# Fitting an antibody Fv to a YCII-related protein

The target is a bacterial YCII-related domain-containing protein, or possibly one domain of it.

Target sequence: MSDQTLFLAVFLGGKDNPRMKAWMALPEAERRAKEKEGIAAWHAWVERHKAQIVEMGGPLGKTKSISERGIVDTTNLLTGFTVLRAESAEAAAKLFENHPHFALFPGESVEVMPVLAIPGA

The site combines a partly charged helical surface with neighbouring strands and loops that carry aromatic side chains. The binder is an antibody Fv.

Starting design: VH: EVHLVESGGGLVQPGRSLRLSCAASGFNSWLVFLHWVRQAPGKGLEWVSDIFDLLDTQGYADSVKGRFTVSRDNAKNSLYLQMNSLRGEDTAIYYCAKDSPYSSKSAYFGLDVWGQGTTVTVSS VL: DIQMTQSPILLSASVGDRVTITCRASQSIEKYLNWYQQRTNGSPRLLIYAASNLASGVPSRFSGSGSGTDFTLTINSLQPDDEADYYCQQTVKVPSLTFGAGTRLEIK

Here is the predicted structure of the unmutated complex.
């Protein structure tokens, strides 16, 4: 348990994503059926990897940017996140192969990165 | 534990507006549908609307389409039902309900958690 | 649009009885049919999903059967707390998730 590395996974895809535009143009009945299929597949993915998931995460809302110029509204490509443990970056990445986010939903990709140890901790 | 709590019901005149809230806790809402279901006095259940939070997509019953809007509050784990141009036939108890899959192989869904409801009375 | 027709509208029975409530869809909905219970002054409660599967925490005296257009909810050995309204719901046709009109079960 404690000897595995913590990884941040971020789900990427923006509002101007051509796949998202095509999705929103689907007939409502077809889109809803695909949404149900995608939800079921994502729940299955979570259940299958329950032991590795530390924080299921959630969708990400509107973004504020804070800098020397103050606080402003901004946008980015982040749509959600999950935190998990794995033996390596390659092992962590393999968990997301054919993930529903991009295989069934109109997401673009998933990016996975280690959460590095704080020196001296 | 999963909880849904509706609020915002009341007495309003026809043609006016009302906003209902559904406070959700104890589950990750981005992989579920949340629904509004209403029940007129002495009548059965009627589906009103839903929202799929991940893609921010909504559905509406024909009887409310164009008048009702379902939305999410980003500050709280809450959903809203904005009800405009209210009519007598909108008088009902309004329930919020969670719809989740029961099988990963076949998208069998069910409304497995319900709130206590909030009462809307549209009367002159 | 899929119409859901429940029968009977009103059912009166005694503790210990076996009762059956039926639901008919106007076109095939395969097994996309749920059953709900609503006690007086209470919120609805999911009993059966996918025509025949018990929801979590539902007593085994409840059972569901059927596929296509004809479905039944059966309560074996009726208990006092089973006095309620019962609704079927189709879950195949979007946008409307259509409920039956309901069956009121009264205990003598």

All structures and outcomes here are computed by comparing predicted complexes, and none is measured. Binder residues are marked VH or VL, and unmarked residues are the target's. Numbering is sequential along each chain.

## CDR-H3 and the helix around H43

The first step combines VH G59F and VH P101R. The glycine grazes E28 and R32, while the proline rests on I39, A40 and H43. The binder with both substitutions is predicted to fall far short of the starting design, which remains the incumbent, or best design so far.

The phenylalanine meets E28, R31 and R32. The arginine leaves I39 and hydrogen-bonds to H43, while CDR-H1 loses its hydrogen bonds to G57 and H43. Either bulky newcomer may displace its neighbours.

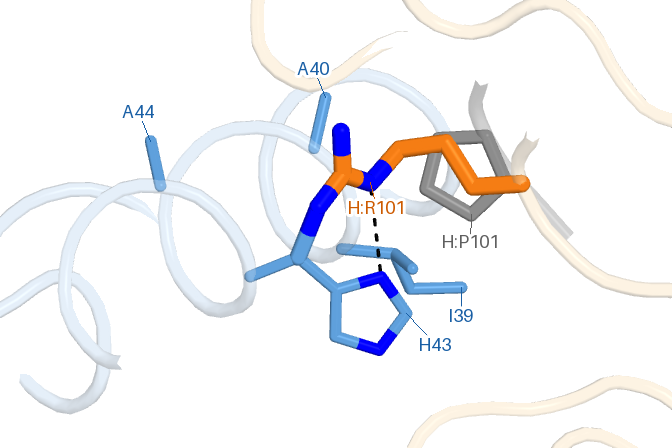
VH P101R is shown with the old side chain in gray, the new one in orange, and target I39, A40, H43 and A44 in blue. Each close-up shows one of several predicted models, with close polar atoms joined by dashes; the discussion ignores those that don't recur across predictions.

VH P101V replaces the same proline alone. The modelled hold on the target stays about as it was. Valine keeps A40 and H43 but not I39, suggesting that another small nonpolar residue suffices. A tie leaves the incumbent in place.

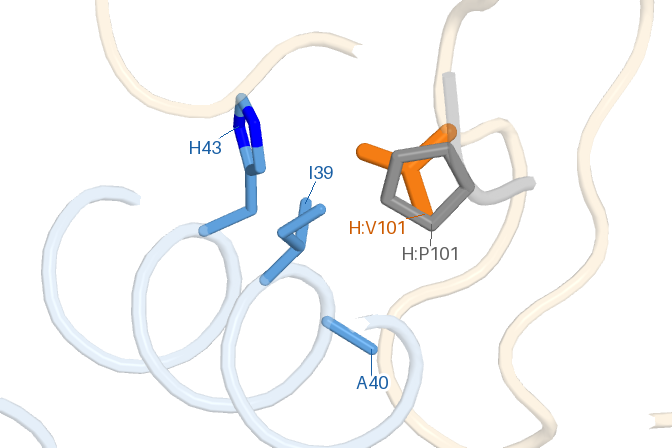
VH P101V beside target I39, A40 and H43.

## CDR-H2 near W42 and CDR-L3 near K36

The next step pairs VH L54Y with VL T91S. The leucine lies against W42 and F105, and the threonine's backbone hydrogen-bonds to K36. The pair pushes predicted binding upward, and both substitutions enter the incumbent.

Tyrosine keeps W42 and reaches T79 and H101, hydrogen-bonding to both, while serine preserves the bond to K36. A ring tipped with a hydroxyl suits a nonpolar surface with polar neighbours, so tyrosine is the likelier contributor, although neither change is tested alone.

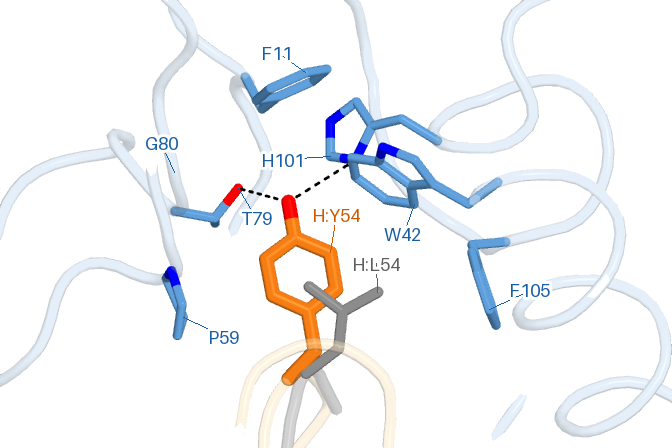
VH L54Y among target W42, T79, H101 and F105.

VH D53W replaces an aspartate that only brushes P59. Binding is predicted to be essentially unchanged. Tryptophan also merely brushes P59, so its extra surface apparently finds little to cover.

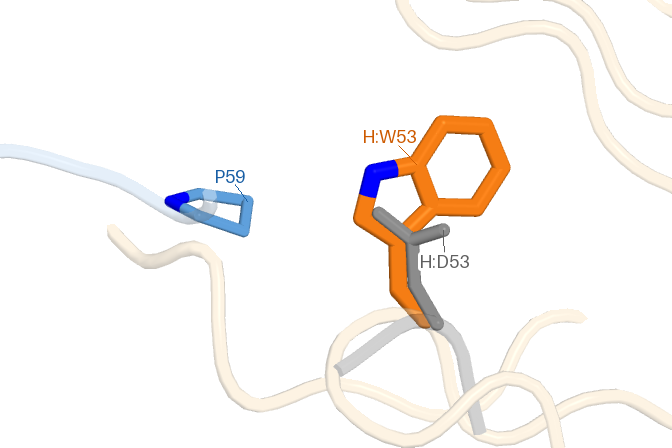
VH D53W near target P59.

VH Y54S and VH G59D together replace the tyrosine bonded to T79 and H101 and the glycine near E28 and R32. What they do is reduce predicted binding sharply. The variant has no reliable pose from which to read contacts. Losing the ring could be responsible, as could placing a negative charge near E28.

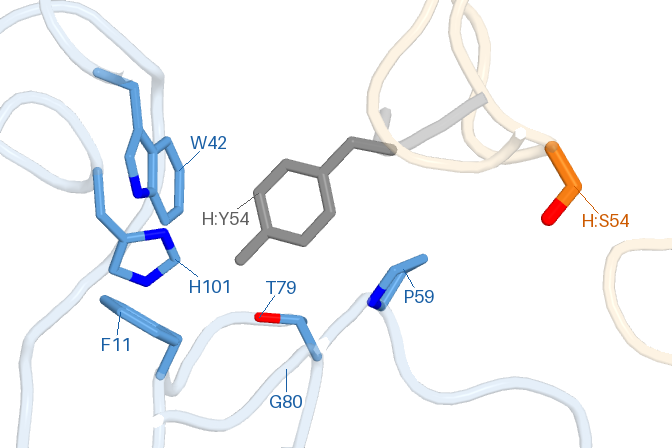
VH Y54S, laid onto the earlier design's pose, with target W42, T79 and H101.

VL S91K changes the serine whose backbone bonds to K36. This binder is expected to match the incumbent. The bond persists with lysine, as with threonine and serine, presumably because a main-chain interaction asks little of the side chain.

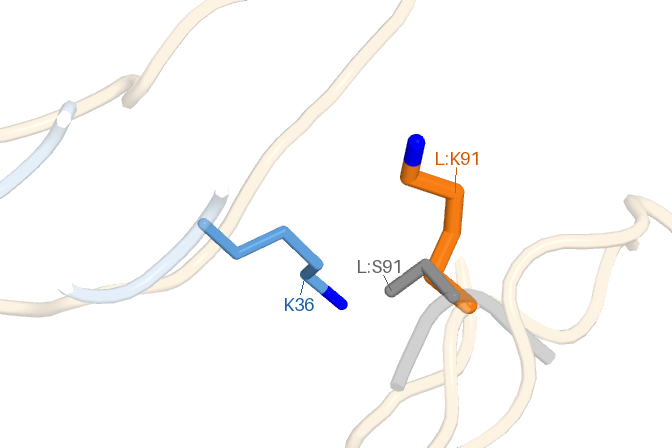
VL S91K beside target K36.

## The nonpolar residues of CDR-H1 and CDR-H2

VH F52N removes a ring that touches E35, I39 and F105. The computed hold is much as before. Asparagine retains only I39, while VH Y54 trades T79 for F105, an adjustment that may offset the missing ring.

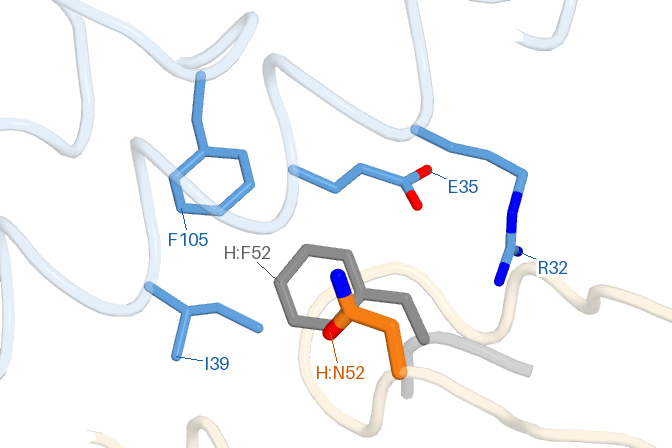
VH F52N with target E35, I39 and F105.

VH W30I replaces a tryptophan spread across F11, W42 and the loop from G57 to P59. Predicted binding hardly moves. Isoleucine reaches all of these except G57, so a smaller hydrophobic side chain seems adequate.

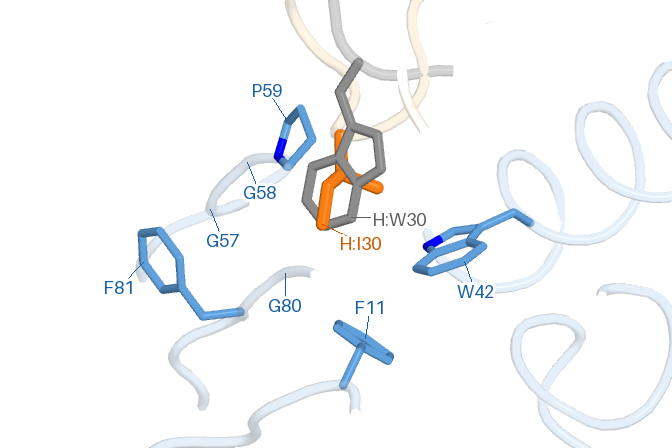
VH W30I against target F11, W42, G57, G58 and P59.

VH F33A comes with VH Q58T. The phenylalanine contacts R32, K36 and I39, and the glutamine skims E28, R31 and R32. The pair is predicted to leave the binder about as good as the incumbent. Alanine makes no lasting contact and threonine stays peripheral. New packing of VH Y54 on F105 and VH F109 on A40 may compensate.

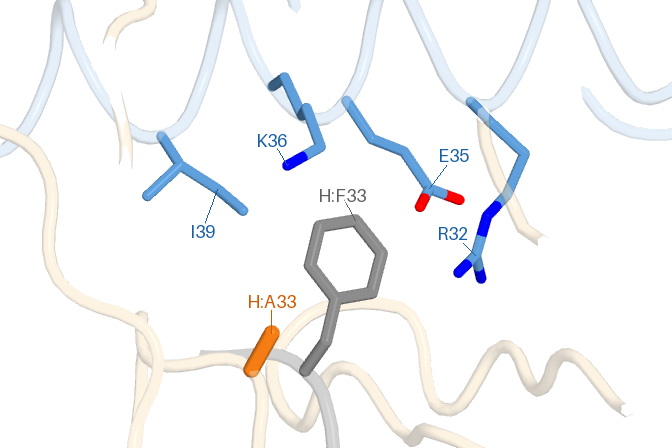
VH F33A facing target R32, K36 and I39.

VH L31F enlarges a leucine that touches W42 and H43 and bonds to H43 through its backbone. Its effect is to boost predicted binding, and the variant becomes the incumbent.

The ring settles among I39, W42 and F105, probably filling this hydrophobic patch more fully than leucine. The H43 contacts go, but VH W30 gains a hydrogen bond to the M56 backbone and VH D99 a salt bridge to K36, so some of the benefit may be indirect.

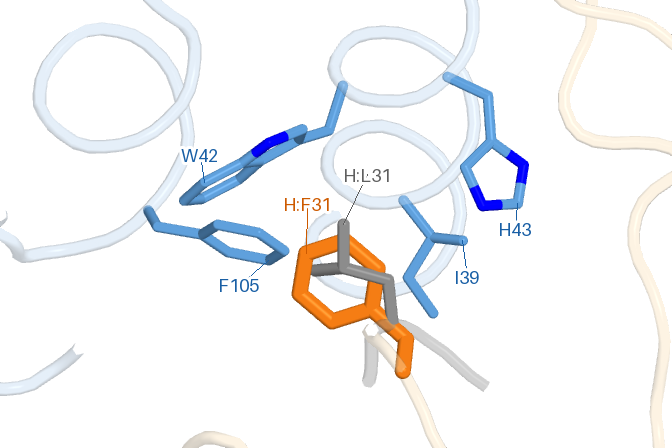
VH L31F among target I39, W42, H43 and F105.

## CDR-L3 and CDR-H3 along the helical surface

VL V94S and VL S96P alter a valine that just reaches A29 and a serine with no lasting target contact. The resulting binder is modelled as level with the incumbent. The new serine skims E28, A29 and R32, and the proline stays clear. Both probably lie too far out to matter much.

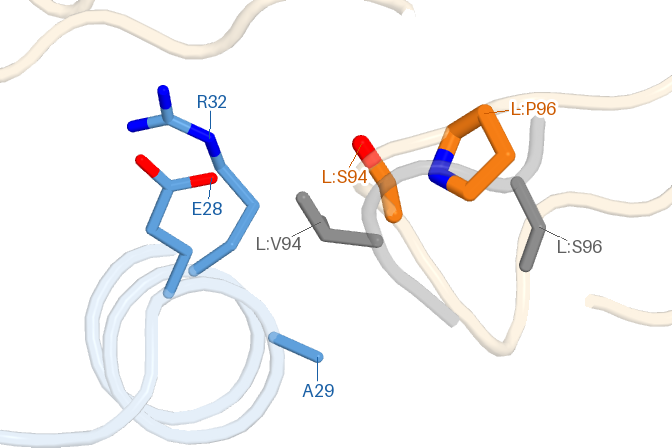
VL V94S and VL S96P with target E28, A29 and R32.

VH S104P replaces a serine resting on A44. It leaves the predicted hold about the same. The proline's backbone hydrogen-bonds to H43 while VH K105 takes over A44, apparently an even exchange.

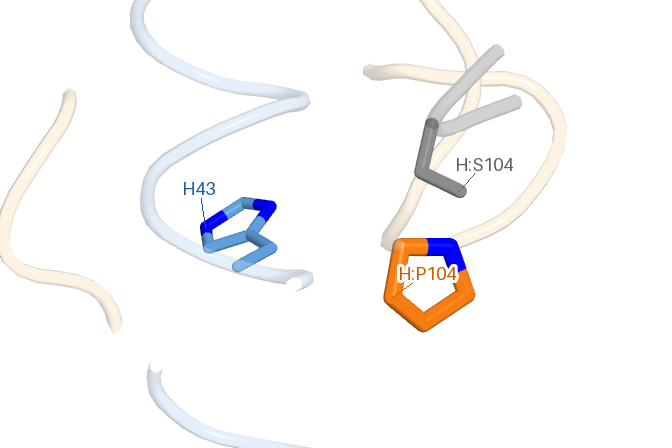
VH S104P near target H43, with the old binder laid onto the new pose.

VL V94S alone revisits the valine beside A29. It moves computed binding in neither direction. The serine has no steady partner, which suggests that the valine's faint contact contributes little.

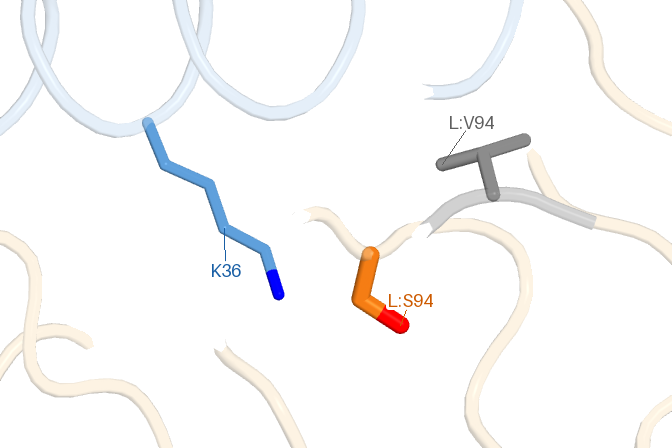
VL V94S and target K36, with the old binder laid onto the new pose.

## CDR-H2 around F105

VH L55I changes the branching of a leucine nestled against W23, F105 and P106. It is predicted to make a far poorer binder than the incumbent. Isoleucine keeps those partners and adds M20, but VH D56 loses its salt bridge to K15 and VH Q58 its backbone hydrogen bond to R31. Branching next to the backbone may shift the loop.

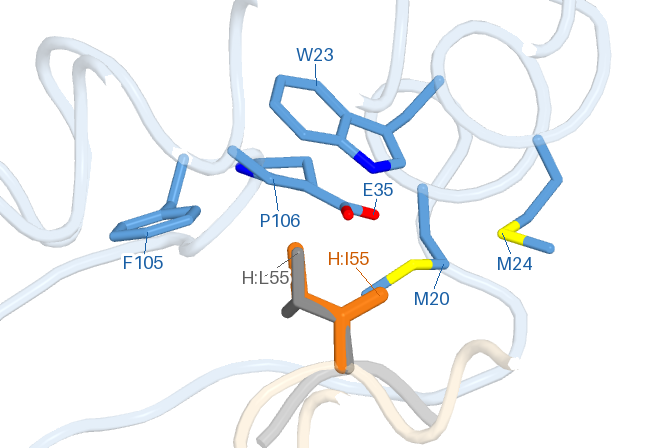
VH L55I among target M20, W23, F105 and P106.

VH L55V shortens the same leucine. This cuts predicted binding steeply. Valine touches M20, W23, E35 and P106 but misses F105, and the same links to K15 and R31 disappear. It branches as isoleucine does and may disturb the loop similarly.

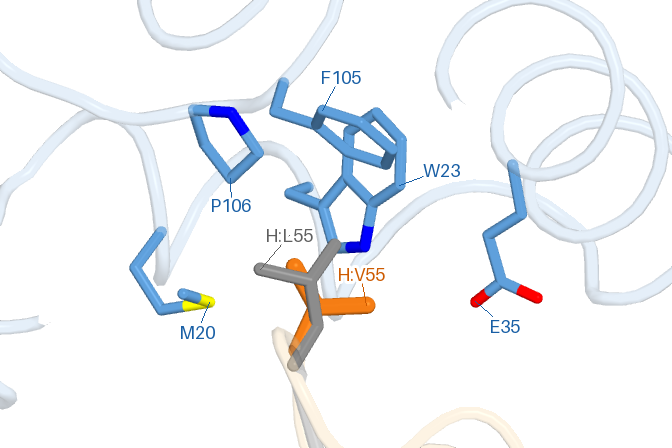
VH L55V with target M20, W23, E35, F105 and P106.

VH F52L replaces the ring lying on E35, I39 and F105. This binder is expected to underperform the incumbent. Leucine misses F105, VH F31 also loses F105, and VH Y54 loses its bond to T79. Asparagine is tolerated here in the earlier design with VH L31, so the ring may matter more once VH F31 shares the patch, though the two steps differ in both substitution and background.

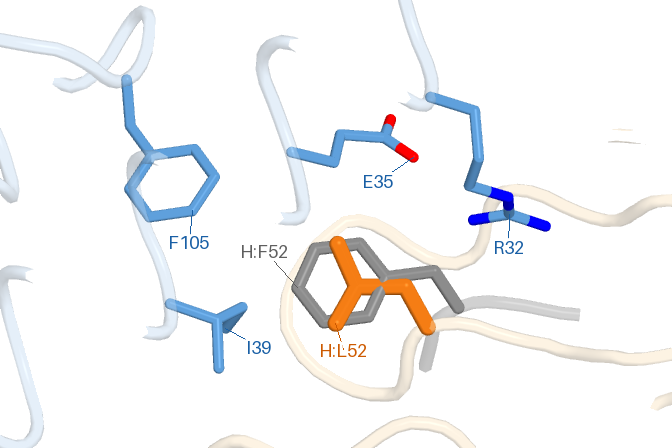
VH F52L beside target E35, I39 and F105.

VH L55Y puts a ring in place of the leucine on W23, F105 and P106. The modelled hold becomes far looser. Tyrosine exchanges W23 for M20, the links to K15 and R31 break again, and VH Y54 loses its bond to H101. Since tyrosine does not branch next to the backbone, the broader inference is that leucine's particular shape keeps this loop seated.

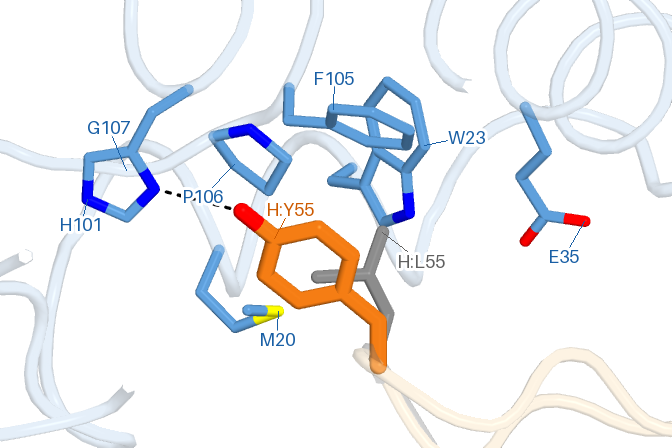
VH L55Y among target M20, W23, H101, F105 and P106.

## The whole interface

The best design carries VH L31F, VH L54Y and VL T91S. It is predicted to bind far better than the starting design, and its interface is modelled with confidence.

Final design: VH: EVHLVESGGGLVQPGRSLRLSCAASGFNSWFVFLHWVRQAPGKGLEWVSDIFDYLDTQGYADSVKGRFTVSRDNAKNSLYLQMNSLRGEDTAIYYCAKDSPYSSKSAYFGLDVWGQGTTVTVSS VL: DIQMTQSPILLSASVGDRVTITCRASQSIEKYLNWYQQRTNGSPRLLIYAASNLASGVPSRFSGSGSGTDFTLTINSLQPDDEADYYCQQSVKVPSLTFGAGTRLEIK

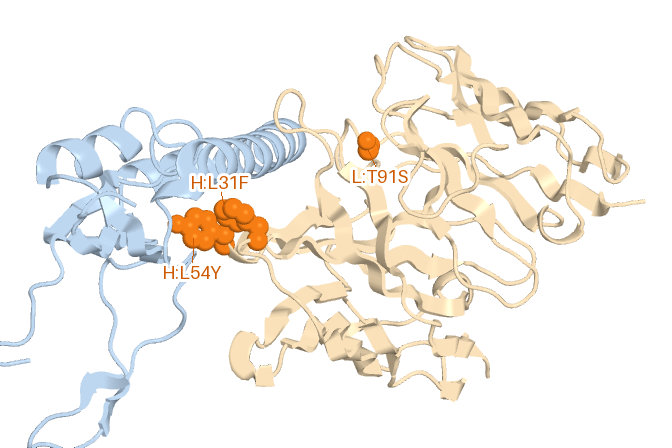
The final complex, with the target in pale blue, the binder in pale orange and the side chains that differ from the start as orange spheres.

The predictions favor a VH-led interface gathered around I39, W42 and F105. They prefer phenylalanine at VH 31 and, alongside it, phenylalanine over leucine at VH 52. Tyrosine at VH 54 appears to suit T79 and H101, though that evidence comes from paired substitutions. VH 30 accepts tryptophan or isoleucine, whereas VH 55 calls for leucine. Around this core, the model places complementary charges: VH D50 with R32, VH D56 with K15, VH K65 with E28 and VH D99 with K36.

Little predicted gain comes from the changes tried at VH 53, VH 104, VL 94 and VL 96. Glycine at VH 59 and a small nonpolar residue at VH 101 are the cautious choices, since the damaging changes there occur only in pairs. Above all, the predictions argue against isoleucine, valine or tyrosine at VH 55, where even a conservative substitution costs the neighbouring residues their polar contacts.